Q: The target is a bacterial putative C-factor, with this sequence: MQSLEEENVFTQFLINALGPLKIVKAFLPSLNTNAKLVFLTSKMGSVGDNNSGAYYGYRASKAALNAIAVSLARDLSPKGISVGIFHPGMVATQMTGGQGIPTIESARGLIERIESLNLNNSGKFFHQNGEELPW

The starting design is a 72-residue minibinder: LKIKNLKDYPQIIFVFRPKGKNKKADILIIIPSPKEFFGDDDDDEDDFLEFLEDLVDLFSDDYDPDEFLVRR

Predicted structure:
Amino acid sequence: MQSLEEENVFTQFLINALGPLKIVKAFLPSLNTNAKLVFLTSKMGSVGDNNSGAYYGYRASKAALNAIAVSLARDLSPKGISVGIFHPGMVATQMTGGQGIPTIESARGLIERIESLNLNNSGKFFHQNGEELPW
Amino acid sequence: LKIKNLKDYPQIIFVFRPKGKNKKADILIIIPSPKEFFGDDDDDEDDFLEFLEDLVDLFSDDYDPDEFLVRR
Repeated sequence: MQSLEEENVFTQFLINALGPLKIVKAFLPSLNTNAKLVFLTSKMGSVGDNNSGAYYGYRASKAALNAIAVSLARDLSPKGISVGIFHPGMVATQMTGGQGIPTIESARGLIERIESLNLNNSGKFFHQNGEELPW
Repeated sequence: LKIKNLKDYPQIIFVFRPKGKNKKADILIIIPSPKEFFGDDDDDEDDFLEFLEDLVDLFSDDYDPDEFLVRR
């Protein structure tokens, strides 16, 4: 583990955790009653699914986003606002070496998750394909 | 959507408002670190733009979309 990794870890928390929370604070007055608040997060942030280790900052920052989103699900429930915490799947990109699903499949899955989102499933961690993911 | 240099935006936000006179949003989507999902190559940026367009198109029958690009 290198000293440069520490600066990256701090930045990842600012972007992946604090940033989304600040955005919610700014946009909350603009949400209707019964609105849906959706975060794109990552299976990489699942502690229960972490078999390979590494990616300390990225994994930790996405886990922090998940925790923030769960707290928001609880606090916003009285306003009828549902919170979606969705992993878009492994989308084929340079990061995956072209492996993964097409972008349209991820987009369709996310739409299905958003359409089915309600107060009963608010604050749960879902894959775009409908599978509930471990924290 | 005509978005350039997506890697420079740590947050992408979509706001979907019901069509008509309502100014408030029914759906708010927050996408932190899009480059960590889609990389920072020009080819990866095109794939991410396609994803964003697909997402908007699938909702556009019922909603008026807005997007916001948050810089550092």

Where do they meet?

A: The binder's second strand pairs with the target strand from Lys36 to Leu40. On one side, the binder's sheet covers target Ile15, Pro20, Ile23 and Phe27. On the other, its helix lies along the target helix from Thr103 to Ile114. All structures and binding changes here come from computer prediction, not from the lab.

Q: Each variant is compared with the template, the best design so far. What does Q11H+D43E do? Binder Gln11 hydrogen-bonds to the target's Ile15 backbone and touches Gly19 and Ile23, while Asp43 has no lasting contact.

A: Predicted affinity is essentially unchanged, so the template stays. His11 keeps the bond and adds contact with target Ile15 and Pro20, and Glu43 reaches Gln94. Histidine apparently substitutes adequately for the amide.

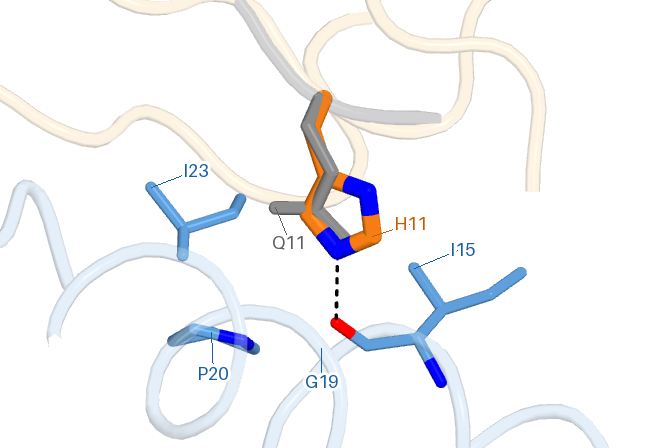
Q11H beside target Ile15, Gly19, Pro20 and Ile23, with the old side chain gray, the new one orange and target residues blue. In every panel, a dashed line is a polar contact in that particular model; the text goes by what most predictions agree on, which may be fewer bonds.

Q: And I27M+E50D? Binder Ile27, in the pairing strand, touches target Ile114, and Glu50, in the helix, grazes Thr103.

A: The pair is predicted to impair binding and is dropped. Met27 adds target Lys36, but contacts with Phe27, Leu31 and Leu40 are lost elsewhere. Looser hydrophobic packing may be responsible.

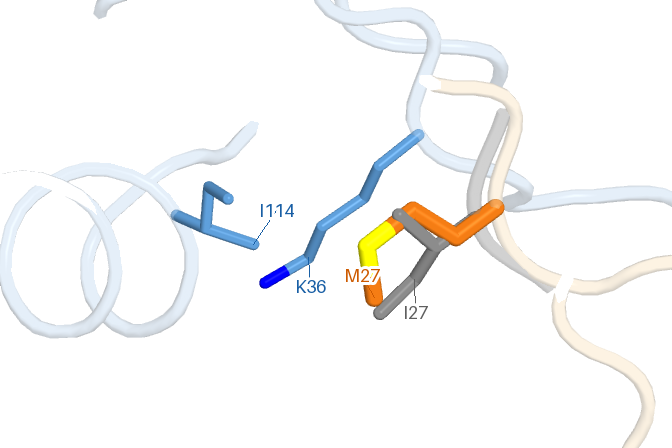
I27M with target Lys36 and Ile114.

Q: In S33Y+F68E, binder Ser33 starts out hydrogen-bonded to target Asn16, and Phe68 rests on Phe27. What happens?

A: This variant underperforms in silico and is set aside. Tyr33 only brushes target Ile15, and Glu68 has no stable partner. Losing either the hydrogen bond or the aromatic cover could explain it.

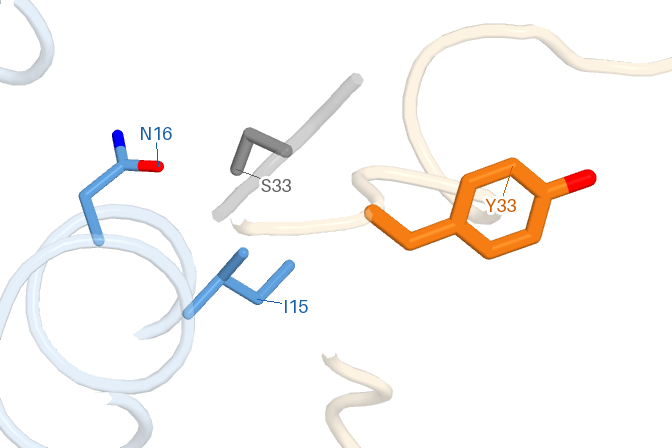
S33Y near target Ile15 and Asn16.

Q: What about D26E+P32T, at the ends of the pairing strand? Binder Asp26 bonds to target Asn32 and the Lys36 backbone, and Pro32 touches Pro20.

A: The pair is predicted to be harmless but no improvement, so it is not kept. Thr32 gains hydrogen bonds to target Asn16 and Lys62, while Glu26 and binder Lys24 lose theirs to Asn32. The changes may cancel.

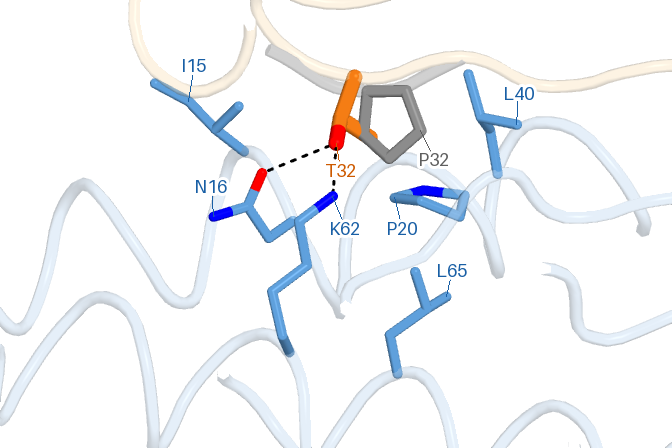
P32T among target Asn16, Pro20, Lys62 and their neighbors.

Q: How does N22I+E36A fare? These binder loop residues skim target Asn32 and lean on Tyr58, respectively.

A: Predicted affinity holds level, and the template stands. Ile22 remains peripheral and Ala36 still meets target Tyr58, suggesting that this contact needs no charge.

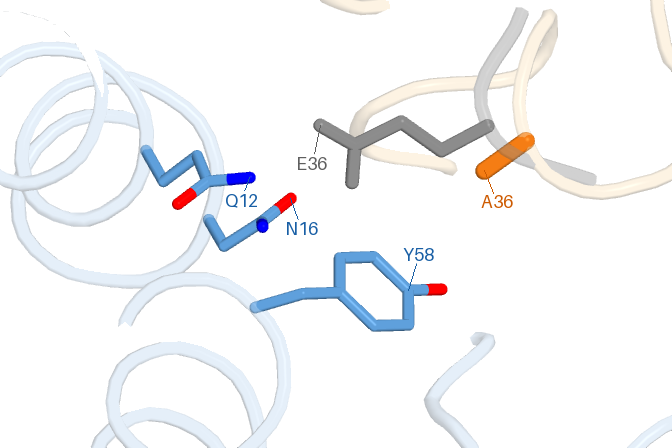
E36A with target Gln12, Asn16 and Tyr58.

Q: D44W+L55Y alters the binder helix, where Asp44 bonds to the target's Gln94 backbone and Leu55 touches Ile111. What follows?

A: It is predicted to bind more weakly and is discarded. Tyr55 retains target Ile111, but Trp44 finds no lasting contact, and the binder shifts position. The lost polar anchor or the added bulk could be responsible.

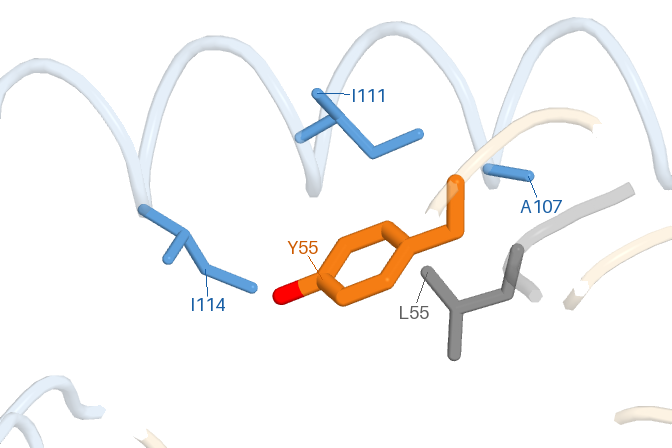
L55Y facing target Ala107, Ile111 and Ile114.

Q: And P18Q+A25L? Binder Pro18 grazes target Asn32, while Ala25 makes backbone hydrogen bonds with Ser30 and Asn32.

A: Predicted affinity decreases, so neither is kept. Gln18 loses touch. Leu25 keeps its bonds and adds target Phe27, Ser30 and Leu31, yet neighboring binder Lys24 loses its bond to Asn32. The larger side chain may disturb the loop, or the loop may miss proline's rigidity.

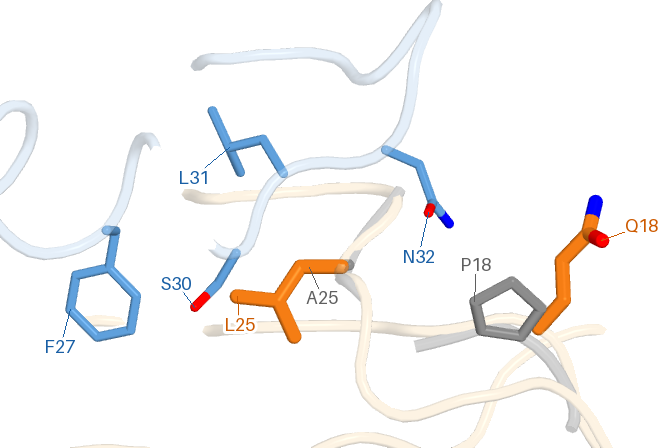
A25L and P18Q near target Phe27, Ser30, Leu31 and Asn32.

Q: What comes of I27Y+F37H? Binder Ile27 touches target Ile114, and Phe37 lies against Leu40, Thr41 and Pro88.

A: It matches the template in silico without displacing it. Tyr27 adds target Lys36. His37 keeps Pro88 and trades the other two for Ser42 and a hydrogen bond to Lys62, so polar contact seems able to offset lost packing.

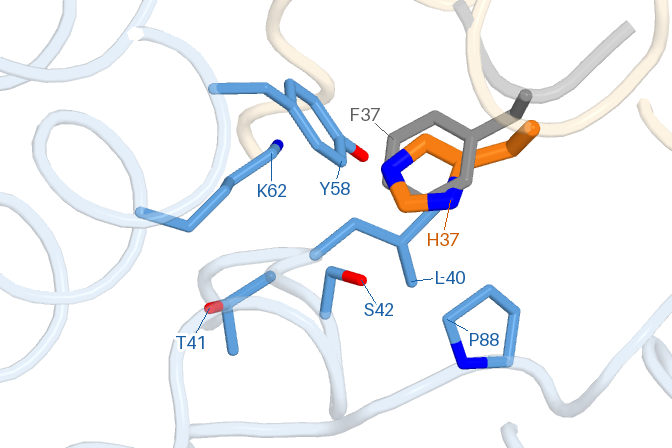
F37H among target Leu40, Ser42, Lys62, Pro88 and their neighbors.

Q: F51L+F59L replaces two rings on the binder helix. Phe51 touches target Leu40, Thr103, Ser106, Ala107 and Leu110, and Phe59 touches Ile111 and Ile114. What is the result?

A: It is predicted to bind more tightly and becomes the template. Leu51 keeps only target Thr103, Ser106 and Ala107, and Leu59 only Ile111. However, binder Phe48 now reaches target Leu40, Asp44 reaches Met95, and Glu50 settles against Thr103. Smaller side chains may let the whole helix seat better.

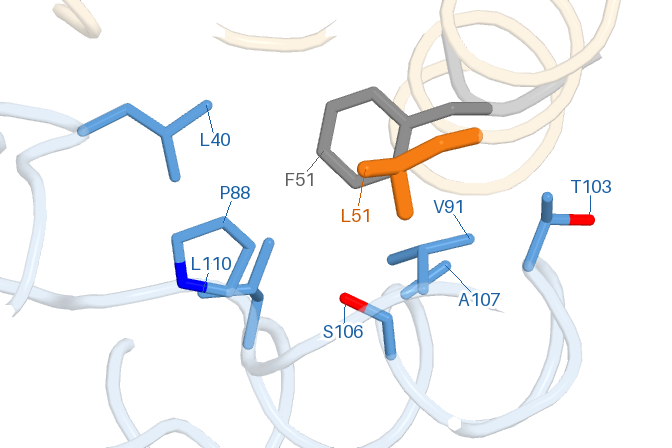
F51L with target Leu40, Thr103, Ser106, Ala107, Leu110 and nearby residues.

Q: What about the charge reversals D47K+D54K? Binder Asp47 skims target Ala92, Thr93 and Thr103. Asp54 bonds to Thr103 and the Ile104 backbone.

A: Predicted affinity increases, and both are carried forward. Lys47 rests on target Thr93, while Lys54 bonds to Thr103 and lies against it and Ile104. Binder Glu36 also gains a hydrogen bond to target Tyr58 and a salt bridge with Lys62. Lysine's long chain offers more packing surface, and positive charges may ease repulsion within this very acidic helix.

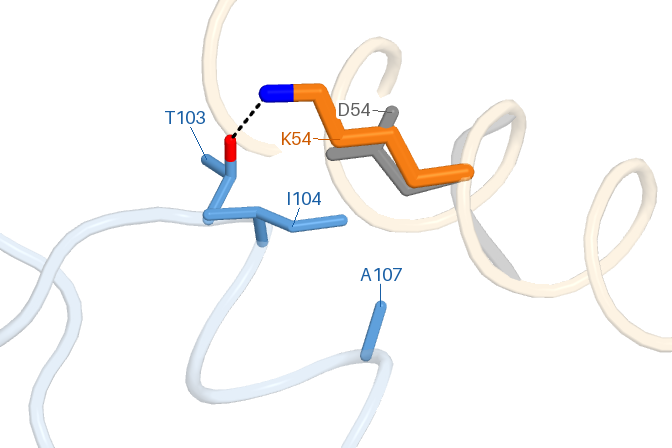
D54K beside target Thr103, Ile104 and Ala107.

Q: And I30Q+D44P? Binder Ile30 pairs with the target strand and touches Pro20, Ile23 and Phe39. Asp44 now contacts Thr93 and bonds to the Gln94 and Met95 backbone.

A: The combination is predicted to be harmful and is dropped. Gln30 keeps the same neighbors but puts an amide in a hydrophobic pocket, and Pro44 loses the aspartate's contacts. Either could be costly.

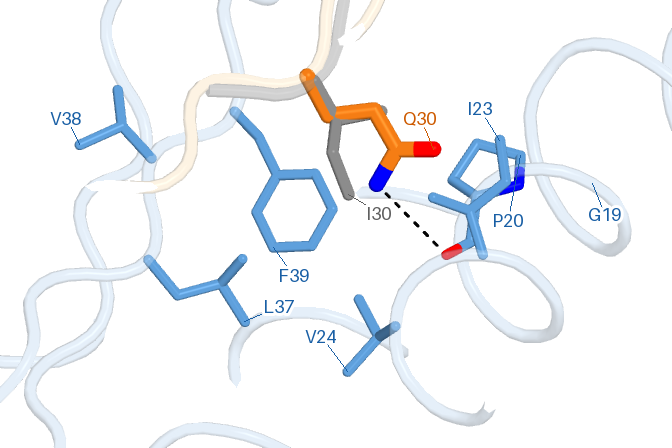
I30Q with target Pro20, Ile23, Phe39 and surrounding residues.

Q: How does P10S+L55F do? Binder Pro10, in the first strand, touches target Ile15, and Leu55 sits against Leu110 and Ile111.

A: It outperforms the template in silico and takes its place. Ser10 retains target Ile15, while Phe55 extends to Ile114. The ring plausibly fills this hydrophobic patch better, though serine may also suit the strand. The earlier tyrosine here had a hydroxyl, a different template and D44W alongside, so it is no clean comparison.

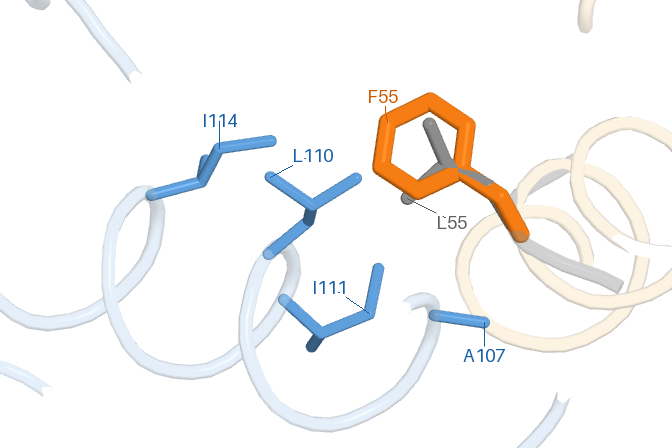
L55F facing target Ala107, Leu110, Ile111 and Ile114.

Q: What does D43P+K54P do? Binder Asp43 grazes target Gln94, and Lys54 holds Thr103 and Ile104.

A: Predicted affinity decreases sharply, and the template stays. Pro43 has no stable contact. Pro54 touches target Ile104 and Ala107 but loses Thr103, and binder Asp44 loses its bond to Gln94. Proline cannot donate a backbone hydrogen bond, so it probably distorts the helix, especially midway along at position 54.

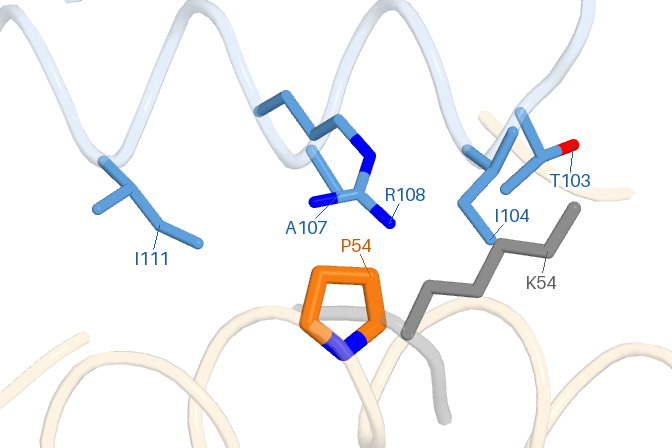
K54P against the target helix from Thr103 to Ile111.

Q: And I27N+F38M? In this template, binder Ile27 only brushes target Lys36 and Ile114, and Phe38 only brushes Met95.

A: The variant is predicted to bind more weakly and is not kept. Asn27 stays marginal, Met38 loses touch, and the salt bridge to target Lys62 disappears. Such light contacts explain little; the original residues may support the binder's own fold.

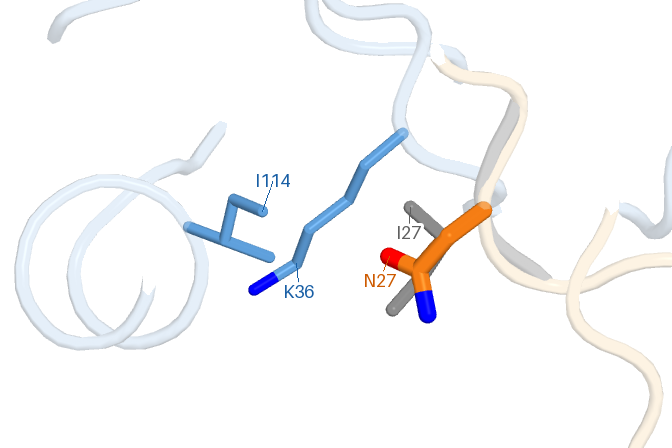
I27N with target Lys36 and Ile114.

Q: What about I29M+E36Q? Binder Ile29 touches target Val38, and Glu36 engages Tyr58 and Lys62.

A: Predicted binding is about the same, leaving the template in place. Met29 keeps target Val38. Gln36 stays against Tyr58 and bonds to Ser42 instead. As the alanine variant also suggests, the charge seems dispensable.

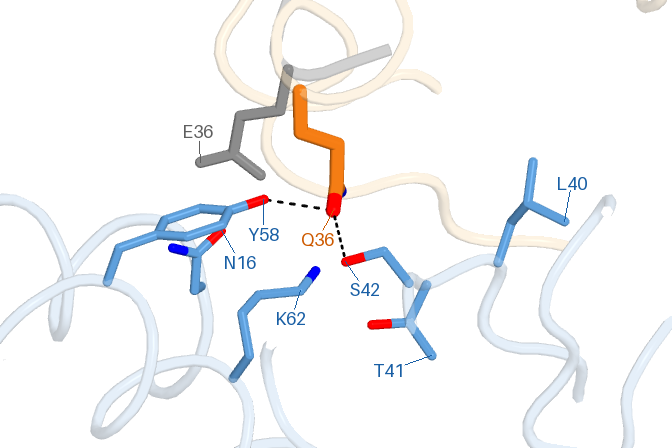
E36Q near target Ser42, Tyr58, Lys62 and their neighbors.

Q: In A25D+R72F, binder Ala25 starts with backbone bonds to target Ser30 and Asn32, and terminal Arg72 skims Ile15. How does it compare?

A: It underperforms in silico and is discarded. Phe72 reaches target Leu14 and Ile15, but Asp25 gives up both bonds and meets Asn34 instead. Binder Lys24 also loses its packing against target Ser30, Leu31 and Asn32. Together with the leucine variant, this hints that the loop fits best with a small residue at 25.

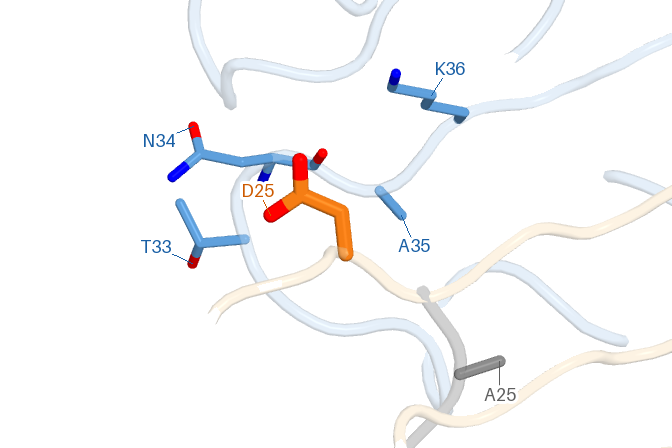
A25D near target Thr33, Asn34, Ala35 and Lys36, with the old binder overlaid on the new pose.

Q: And I29L+I30Y, in the pairing strand? Binder Ile29 touches target Val38, and Ile30 sits among Pro20, Ile23 and Phe39.

A: These replacements are predicted to impair binding and are left out. Both keep their contacts, and Tyr30 adds a bond to the target's Ile15 backbone. But binder Gln11 loses target Ile23, and binder Pro32 loses target Pro20. The ring may crowd its neighbors, and both new residues lack isoleucine's strand-favoring branch near the backbone.

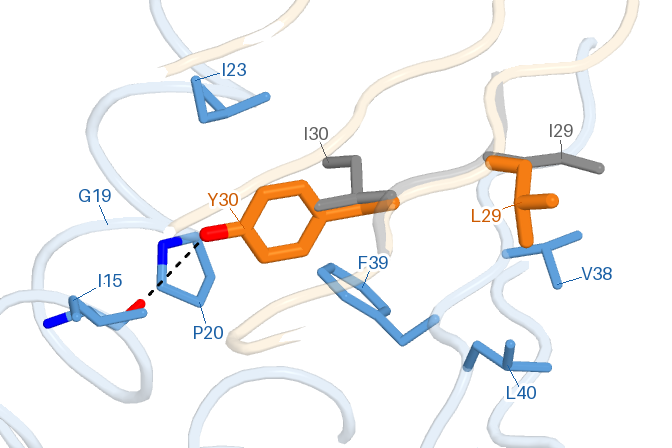
I30Y and I29L with target Ile15, Pro20, Ile23, Val38, Phe39 and nearby residues.

Q: What comes of E50P+F55M? Binder Glu50 now bonds to target Thr103, and Phe55 spans Leu110, Ile111 and Ile114.

A: Predicted affinity decreases, so the template stays. Pro50 loses the hydrogen bond, and Met55 retains only target Leu110. Reduced hydrophobic cover and a proline within the helix are both plausible causes.

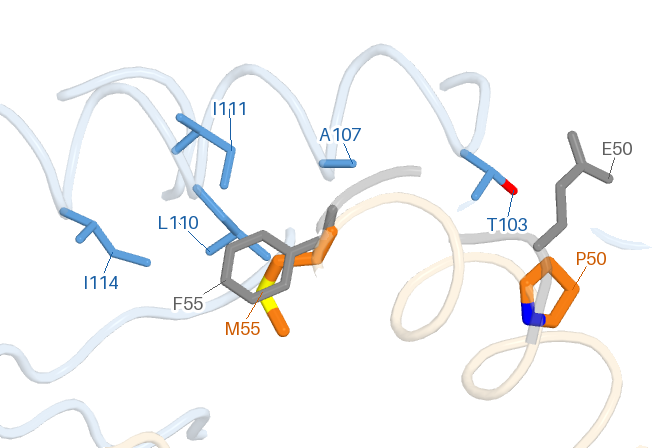
F55M and E50P with target Thr103, Ala107, Leu110, Ile111 and Ile114.

Q: Which design is best overall?

A: The one combining P10S+D47K+F51L+D54K+L55F+F59L. It is predicted to bind far more tightly than the start, with a confidently modelled interface. Its sequence is: LKIKNLKDYSQIIFVFRPKGKNKKADILIIIPSPKEFFGDDDDDEDKFLELLEKFVDLLSDDYDPDEFLVRR

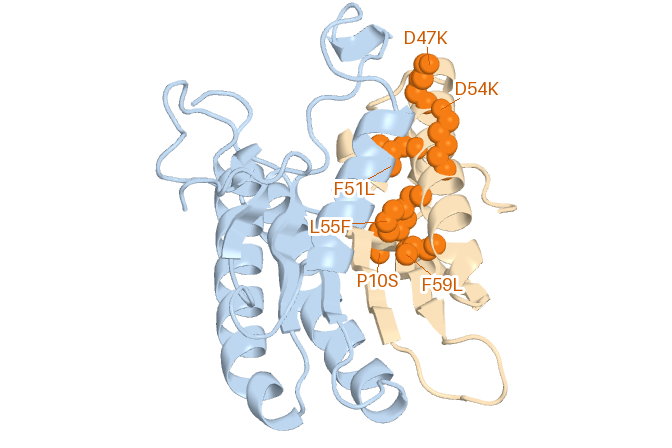
The final complex, with the target pale blue, the binder pale orange and the side chains that differ from the start as orange spheres.

Q: What does this target want from a binder?

A: The replacements came in pairs, so individual preferences are inferences. The predictions favor a strand whose backbone at binder positions 26, 28 and 30 pairs with target Lys36, Val38 and Leu40. Hydrophobic Ile13, Val15, Leu28, Ile30 and Phe68 on the binder cover the target's Pro20, Ile23 and Phe27 surface, and small Ala25 suits the loop leading into the strand.

On the binder helix, they favor leucine at 51, 58 and 59 and phenylalanine at 55, facing the target's Thr103 to Ile114 helix. The edge suits polar residues: binder Asp44 bonding to the target's Gln94 and Met95 backbone, Lys47 beside target Thr93, and Glu50 and Lys54 holding target Thr103. Binder positions 11, 32, 36 and 37 appear more tolerant.

The predictions argue against prolines in the helix, glutamine or tyrosine at binder position 30, larger residues at 25, and giving up Asp44's hydrogen bonds. They also discourage adding contacts at one position at the expense of its neighbors' fit.